# Substitutions in a nanobody designed against BlaI

The target is the regulatory protein BlaI from Bacilli.

Target sequence: MPDSEFEVMEAVWKLSPPVSTNEITSMIGGDKHWKPQTILTLLTRLVEKGFLESSKQGRERRFSPIISEEEYLQVETKNFMKRHYNNSITQLVNTLYDGKGLSNKDIDELKEWLNNGG

Starting nanobody, numbered sequentially along the chain: DVQLVESGGGLVNPGGSLRLSCAASGRIDDSYAMGWFRQAPGKEREFVVAIYGEDNTVDAVSLEGRFTISRDNAKNTVYLQINSLRPEDTAVYYCASADKEDIVMMQLGKDIDYWGQGTLVTVSS

Co-folded model of the target and the binder:
């Protein structure tokens, strides 16, 4: 999912679906300066891709996520691991460690998690 | 019922420009989304560009901004300006109207209230 589409989904997941275009725009507009037509294009793509579904309440068009954020991250992480690391957690951790993507706090949390049975 | 009648189609050379018109039989105002679609031979009808609210627009990204919509509310008319015409732009062009709240679904060709009869644009090869 492109970064801009993910930001729209983040806004939808933080709001109380079903949500209107105005509610989504207000959530994003507080953090970014996007043109209104950009949000409409992104919503159209997300409906087409099956991440959002649409309904009407009276005349107002509203959107609901088809998949939860948790479900999305689980699927995306599995696909990412398969494509780039041959499902090897060790290869992922080595890449993050070599790129300085793991803080000392991150390493300590990981060790604690593993020691508690994961 | 609203009737939509497109005009201005014809044969044009590559690289040229063309302006299409869509005359509405009834009032079209800020409560409507007005759009242009096209259907090339053997293909599905596809979204080109729409205008909604107070002259806000949205277009198909794949068309590289060569298509511009405008509206003249006093004449109940919507226009499509097509620039840098290519042979692949050869299609029947349709005007469409929907509720402004349906602008997202309109881009998917859904929830359209009224369609025009279409006008043929042919770009010579």
């Amino acid at each position: 999912m492109p970064d801009s589409e993910f930001e729209v989904m983040e806004a939808v997941w933080k709001l109380s679906p079903p949500v209107s275009t105005n509610e989504i725009t207000s959530m994003i507009g507080g953090d970014k300066h996007w043109k209104p037509q950009t949000i409409l294009t992104l919503l159209t793509r997300l409906v087409e891709k099956g991440f959002l579904e649409s309904s009407k309440q009276g005349r107002e068009r509203r959107f609901s996520p088809i998949i939860s954020e948790e479900e999305y991250l689980q699927v995306e992480t599995k696909n990412f691991m398969k494509r780039h690391y041959n499902n090897s957690i060790t290869q992922l951790v080595n890449t993050l460690y070599d790129g300085k993507g793991l803080s000392n706090k991150d390493i300590d949390e990981l060790k604690e998690w593993l020691n508690n049975g994961g | 019922d609203v009737q939509l009648v497109e005009s201005g189609g014809g044969l044009v050379n590559p690289g040229g420009s063309l302006r299409l018109s869509c005359a509405a039989s009834g009032r079209i105002d800020d409560s409507y989304a007005m759009g242009w679609f096209r259907q090339a031979p053997g293909k599905e009808r596809e979204f080109v560009v729409a205008i909604y609210g107070e002259d806000n627009t949205v277009d198909a990204v794949s068309l590289e901004g060569r298509f511009t919509i405008s509206r003249d509310n006093a004449k109940n008319t919507v226009y499509l300006q097509i620039n840098s015409l290519r042979p692949e732009d050869t299609a029947v062009y349709y005007c469409a109207s929907a509720d402004k709240e349906d602008i997202v679904m309109m881009q998917l060709g859904k929830d359209i209230d009224y369609w025009g009869q279409g006008t043929l644009v042919t770009v010579s090869s």

Every structure and binding effect described here is predicted by computation, not measured.

## 1. D102Q

The first round applies D102Q to the starting design, in which D102 of CDR3 forms salt bridges with the target's K56 and R61. Predicted affinity falls sharply, and the variant cannot be placed on the target with confidence. Glutamine is polar but neutral, so the likely cause is the loss of a negative charge beside these basic side chains. The starting design remains the running best.

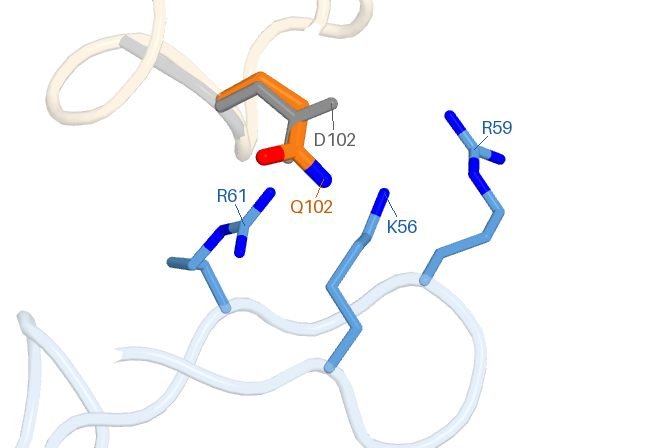
D102Q is laid onto the earlier design's pose, with the old side chain in gray, the new one in orange and target residues K56, R59 and R61 in blue. The close-ups each come from a single predicted structure, whose polar contacts are dashed; a bond that most other predictions lack is treated as absent in the text.

## 2. Y52R

Y52R replaces a CDR2 tyrosine that rests against the target's L40. Predicted affinity is about the same, and the substitution is not kept. The arginine also lies against L40, as the binder's V58 now does. The aliphatic stem of arginine probably stands in for the aromatic ring.

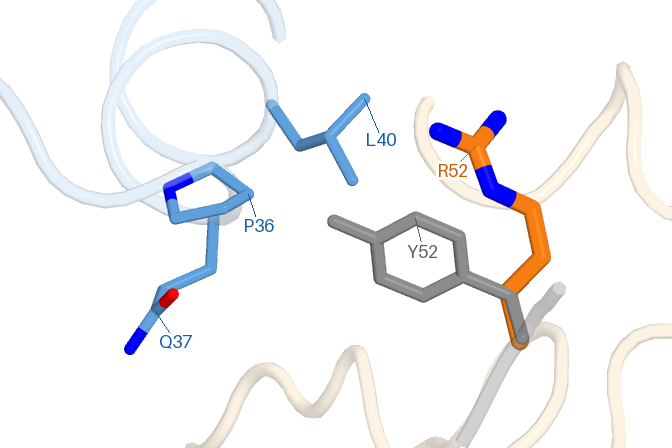
Y52R is shown with target residues P36, Q37 and L40.

## 3. V58T

The binder's V58, in CDR2, contacts the target's Q37, and V58T exchanges one of its methyl groups for a hydroxyl. The variant is a comparable predicted binder, so the running best stands. Threonine only grazes the target's T41. Elsewhere, binder E101 stops packing against target R59, and the backbone of binder V104 loses its hydrogen bond to target T44, which suggests that these contacts are dispensable.

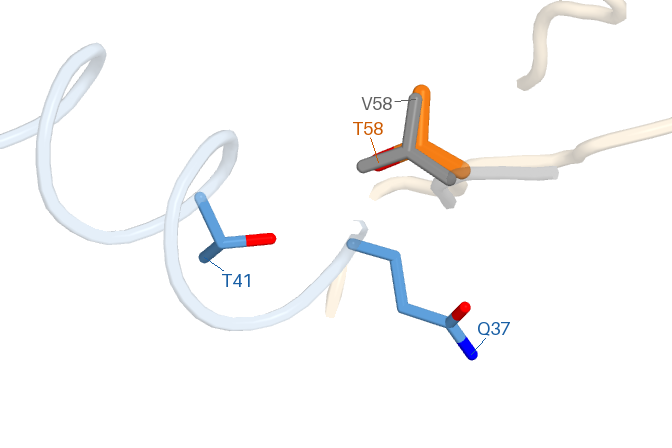
V58T appears with the target's Q37 and T41.

## 4. M105A

M105A shortens a CDR3 methionine that lies against the target's V47 and R61. This is expected to hurt binding severely, and methionine stays. No reliable pose emerges. A single methyl group presumably cannot cover the nonpolar surface that V47 and the stem of R61 present.

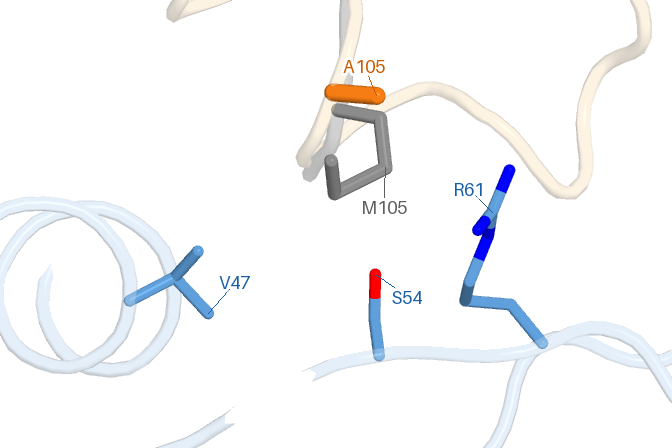
M105A is shown with target residues V47, S54 and R61.

## 5. D102W

D102W puts a large aromatic side chain in place of the binder aspartate paired with the target's K56 and R61. The result is a far poorer predicted binder and is set aside. Its position on the target is uncertain. Bulk may contribute, but the loss of charge, shared with D102Q, is the simpler explanation.

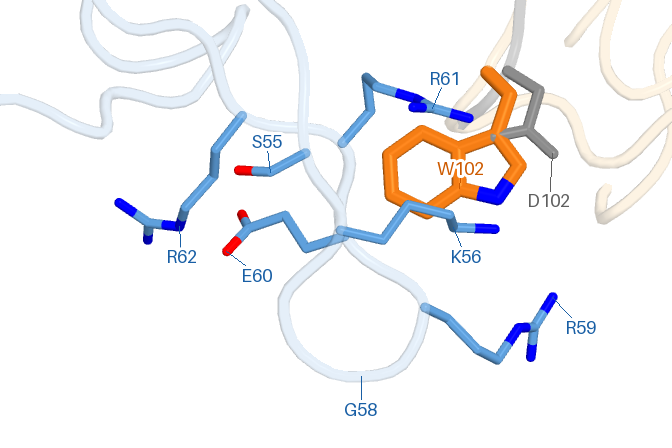
D102W is laid onto the earlier design's pose, with target residues including K56, R59, E60 and R61.

## 6. V104I

In CDR3, V104 sits among the target's L40, L43, T44 and F63, and its backbone hydrogen-bonds to T44. V104I lengthens it by one carbon. Predicted affinity decreases greatly, so valine is retained. There is no dependable pose to inspect, but such a response to a conservative substitution suggests a hydrophobic pocket with no room to spare.

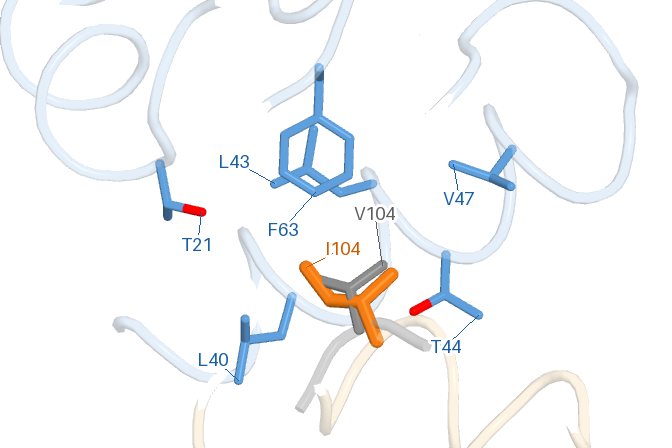
V104I appears with the target's T21, L40, L43, T44, V47 and F63.

## 7. E101Y

E101Y changes a CDR3 glutamate that contacts the target's R59 and E60 and hydrogen-bonds to the backbone of its R61. Predicted affinity falls steeply, leaving the running best unchanged. The variant has no well-defined binding mode. Tyrosine may fit poorly against this stretch, or the charge may matter near the arginines; the round does not separate the two.

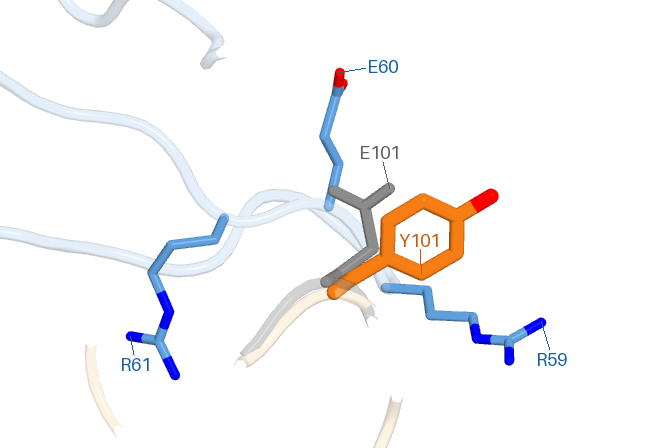
E101Y is shown with target residues R59, E60 and R61.

## 8. M106L

M106L alters a CDR3 residue with no persistent target contact. It is expected neither to help nor to hurt, and is not carried forward. Leucine likewise makes no lasting contact, which probably explains the tolerance. The hydrogen bond from the binder's V104 backbone to the target's T44 again disappears without evident cost.

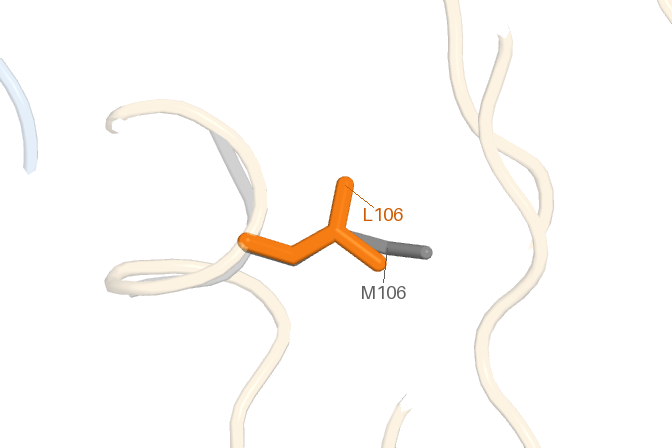
M106L is shown with no target residue near enough to draw.

## 9. D111Q

The binder's D111, in CDR3, forms a salt bridge with the target's R61, and D111Q replaces its carboxylate with a longer, neutral amide. A large decrease in predicted affinity follows, and the aspartate stays. The complex cannot be modelled with confidence. R61 appears to need this acidic partner even with the binder's D102 still present.

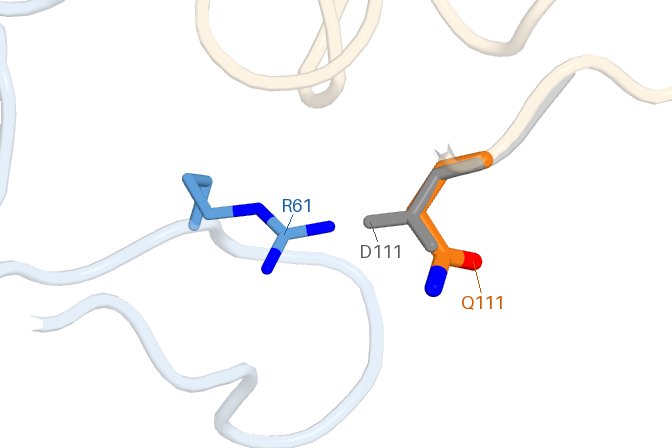
D111Q is laid onto the earlier design's pose, with the target's R61.

## 10. D102R

D102R reverses the charge of the binder residue that bridges to the target's K56 and R61. The variant is a much poorer predicted binder and is dropped. It yields no trustworthy pose. Repulsion is plausible, but glutamine, tryptophan and arginine all fare similarly, which points to the missing carboxylate as the common cause.

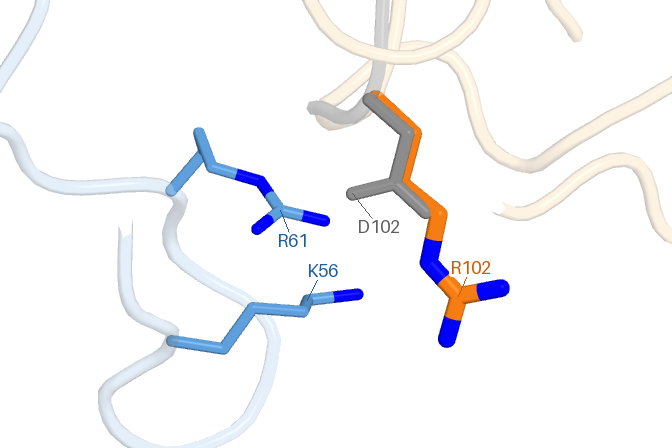
D102R is laid onto the earlier design's pose, with target residues K56 and R61.

## 11. L108I

L108I moves the branch point of a CDR3 side chain that lies across the target's helical residues T44, V47 and E48. Predicted affinity decreases, and leucine is retained. Isoleucine keeps only the contact with E48. Branching nearer the backbone seems to fit this helix surface less well, despite equal size and similar hydrophobicity.

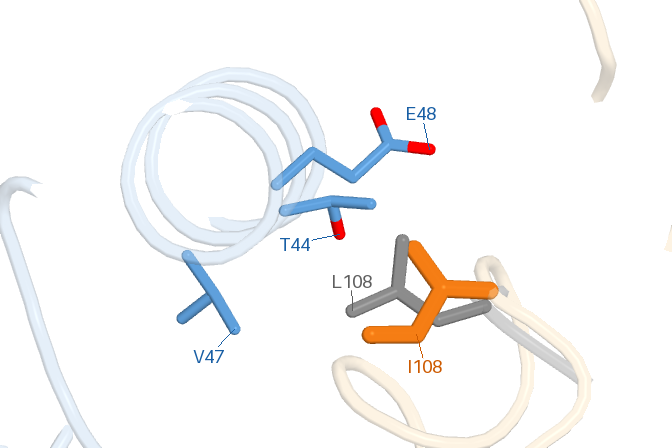
L108I appears with the target's T44, V47 and E48.

## 12. N56D

N56D introduces a negative charge at a CDR2 position that has no consistent contact with the target. Predicted affinity rises, and this variant becomes the running best, on which the next round builds. The aspartate has no consistent contact either, so contacts do not explain the gain. A longer-range electrostatic effect or a change in loop conformation is possible.

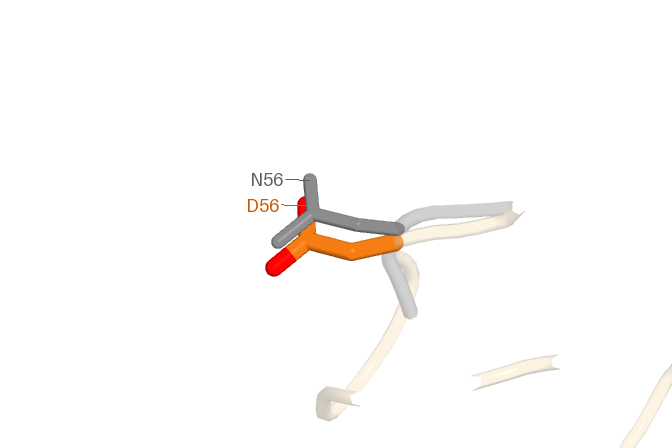
N56D is shown with no target residue close enough to include.

## 13. T57S

T57S removes a methyl group from a CDR2 threonine that only brushes the target's Q37. Predicted affinity holds level with the running best, and the substitution is not adopted. Serine makes the same marginal contact, so the methyl group apparently contributes little.

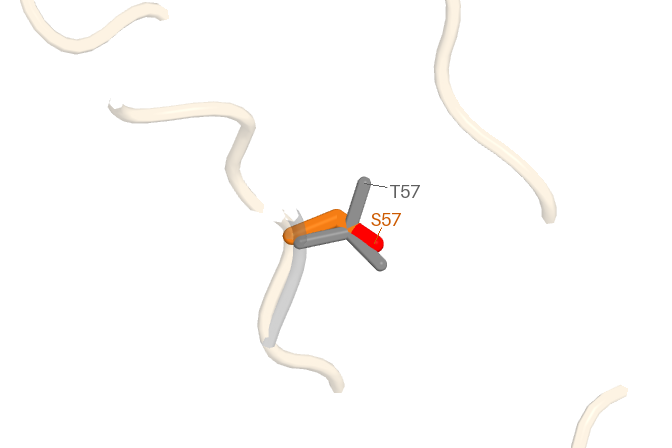
T57S appears with no target residue within drawing distance.

## 14. S31M

In CDR1, S31M lengthens a residue that does not stably engage the target. The variant is neither a better nor a poorer predicted binder, and serine stays. The methionine's backbone hydrogen-bonds to the target's R59, and the binder's D99 now packs against that arginine as well. These additions seem to be worth little, or are offset by a cost that the contacts do not reveal.

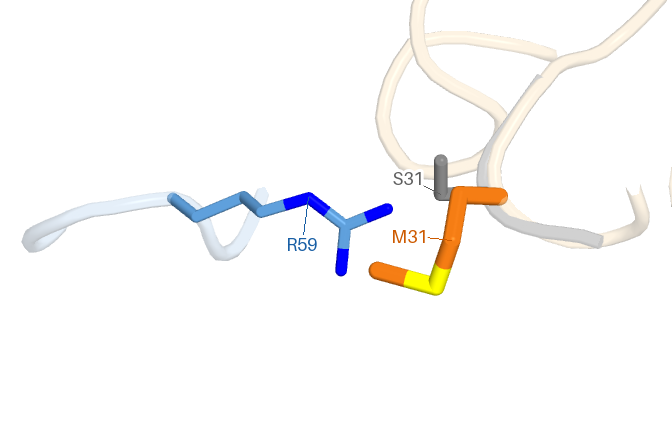
S31M is shown with target residue R59.

## 15. Q107M

The binder's Q107, in CDR3, both touches and hydrogen-bonds to the target's T44. Q107M replaces it with a nonpolar side chain of similar length. Predicted affinity increases, and the substitution joins N56D in the running best.

Methionine gives up the hydrogen bond but contacts the target's L40 as well as T44, suggesting that this helix face favors hydrophobic cover. Elsewhere, the target's R59 gains a hydrogen bond with the backbone of binder S31 and packing from binder D99, much as it does in round 14 without benefit. Binder V104 loses its backbone hydrogen bond to T44, and binder M105 loses contact with target V47.

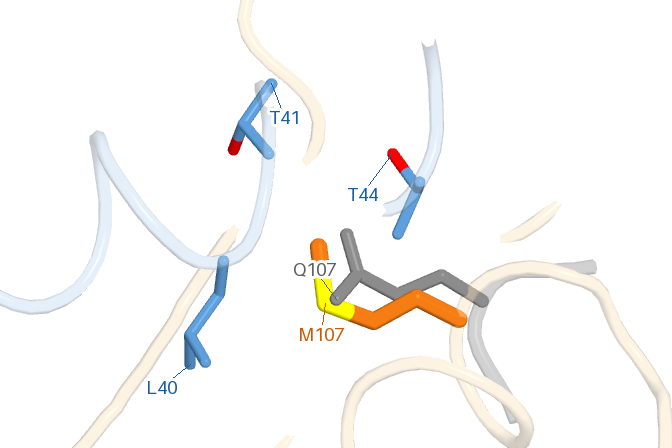
Q107M appears with the target's L40, T41 and T44.

## 16. L108N

L108N places a polar amide where the binder's leucine meets the target's T44, V47 and E48. The substitution is expected to hurt binding and is not kept. Asparagine touches T44 and hydrogen-bonds to its backbone, but leaves V47 and E48. Binder M105 regains V47, while the contacts gained with target R59 in round 15 disappear. As with L108I, reduced coverage of the helix is the likely reason, and the new hydrogen bond does not appear to compensate.

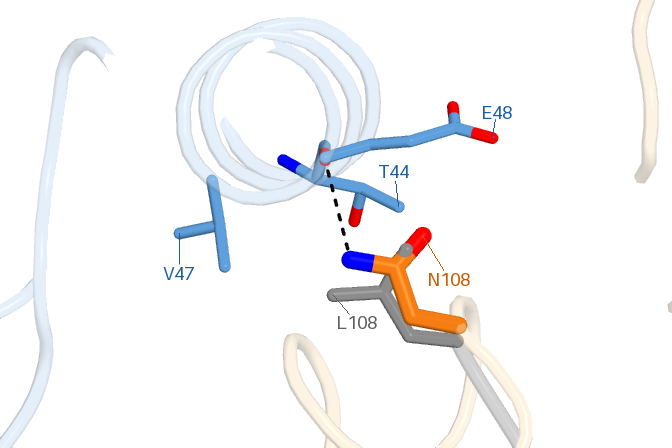
L108N is shown with target residues T44, V47 and E48.

## 17. V104Q

V104Q substitutes a longer, polar side chain for the binder valine set among the target's L40, L43, T44 and F63. Predicted affinity falls far below that of the running best, which stands. No credible pose is obtained. Burying an amide is probably costly, although excess size is the explanation that also fits V104I.

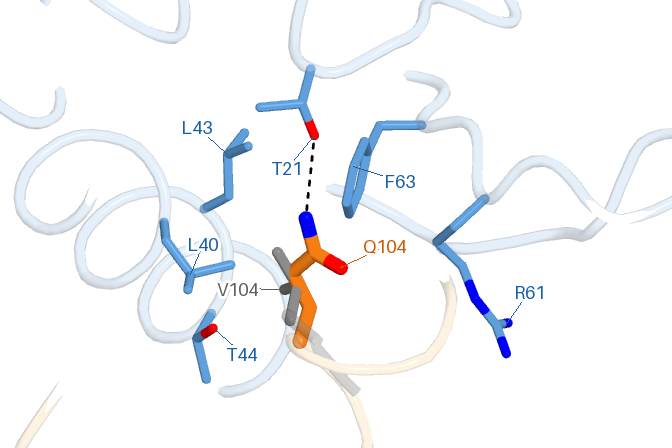
V104Q appears with the target's T21, L40, L43, T44, R61 and F63.

## The final design

The best design overall carries N56D and Q107M and is a far better predicted binder than the starting nanobody. Its interface is modelled with confidence.

Final sequence: DVQLVESGGGLVNPGGSLRLSCAASGRIDDSYAMGWFRQAPGKEREFVVAIYGEDDTVDAVSLEGRFTISRDNAKNTVYLQINSLRPEDTAVYYCASADKEDIVMMMLGKDIDYWGQGTLVTVSS

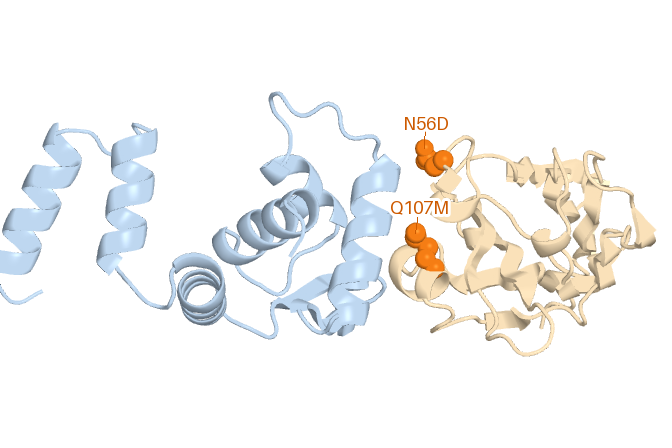
The whole final complex is shown with the target in pale blue, the binder in pale orange and the side chains from N56D and Q107M as orange spheres.

## What the predictions favor against BlaI

The predictions favor a CDR3 that brings acidic side chains to the target's basic patch. Binder D102 pairs with target K56 and R61, and binder D111 with R61; every replacement tried at either position greatly lowers predicted affinity. At binder position 101, glutamate is strongly preferred to tyrosine, even though it lies near the like-charged target E60 in the final model. Binder D99 forms a salt bridge with target R59, but its importance is untested.

On the neighboring target helix, the predictions favor nonpolar side chains of particular shapes. Binder position 104 calls for a compact valine among target L40, L43, T44 and the strand residue F63. Position 108 calls for a leucine spanning target T44, V47 and E48. Methionine is preferred to glutamine at 107, against target L40 and T44, and to alanine at 105, against target R61.

Binder positions 31, 52, 57, 58 and 106 each tolerate the one substitution tried, and aspartate is favored at 56 for reasons the contacts leave open. The changes to avoid, on these predictions, are removing the tested CDR3 acids, enlarging V104, truncating M105 and giving up the helix coverage of L108, even in exchange for a hydrogen bond.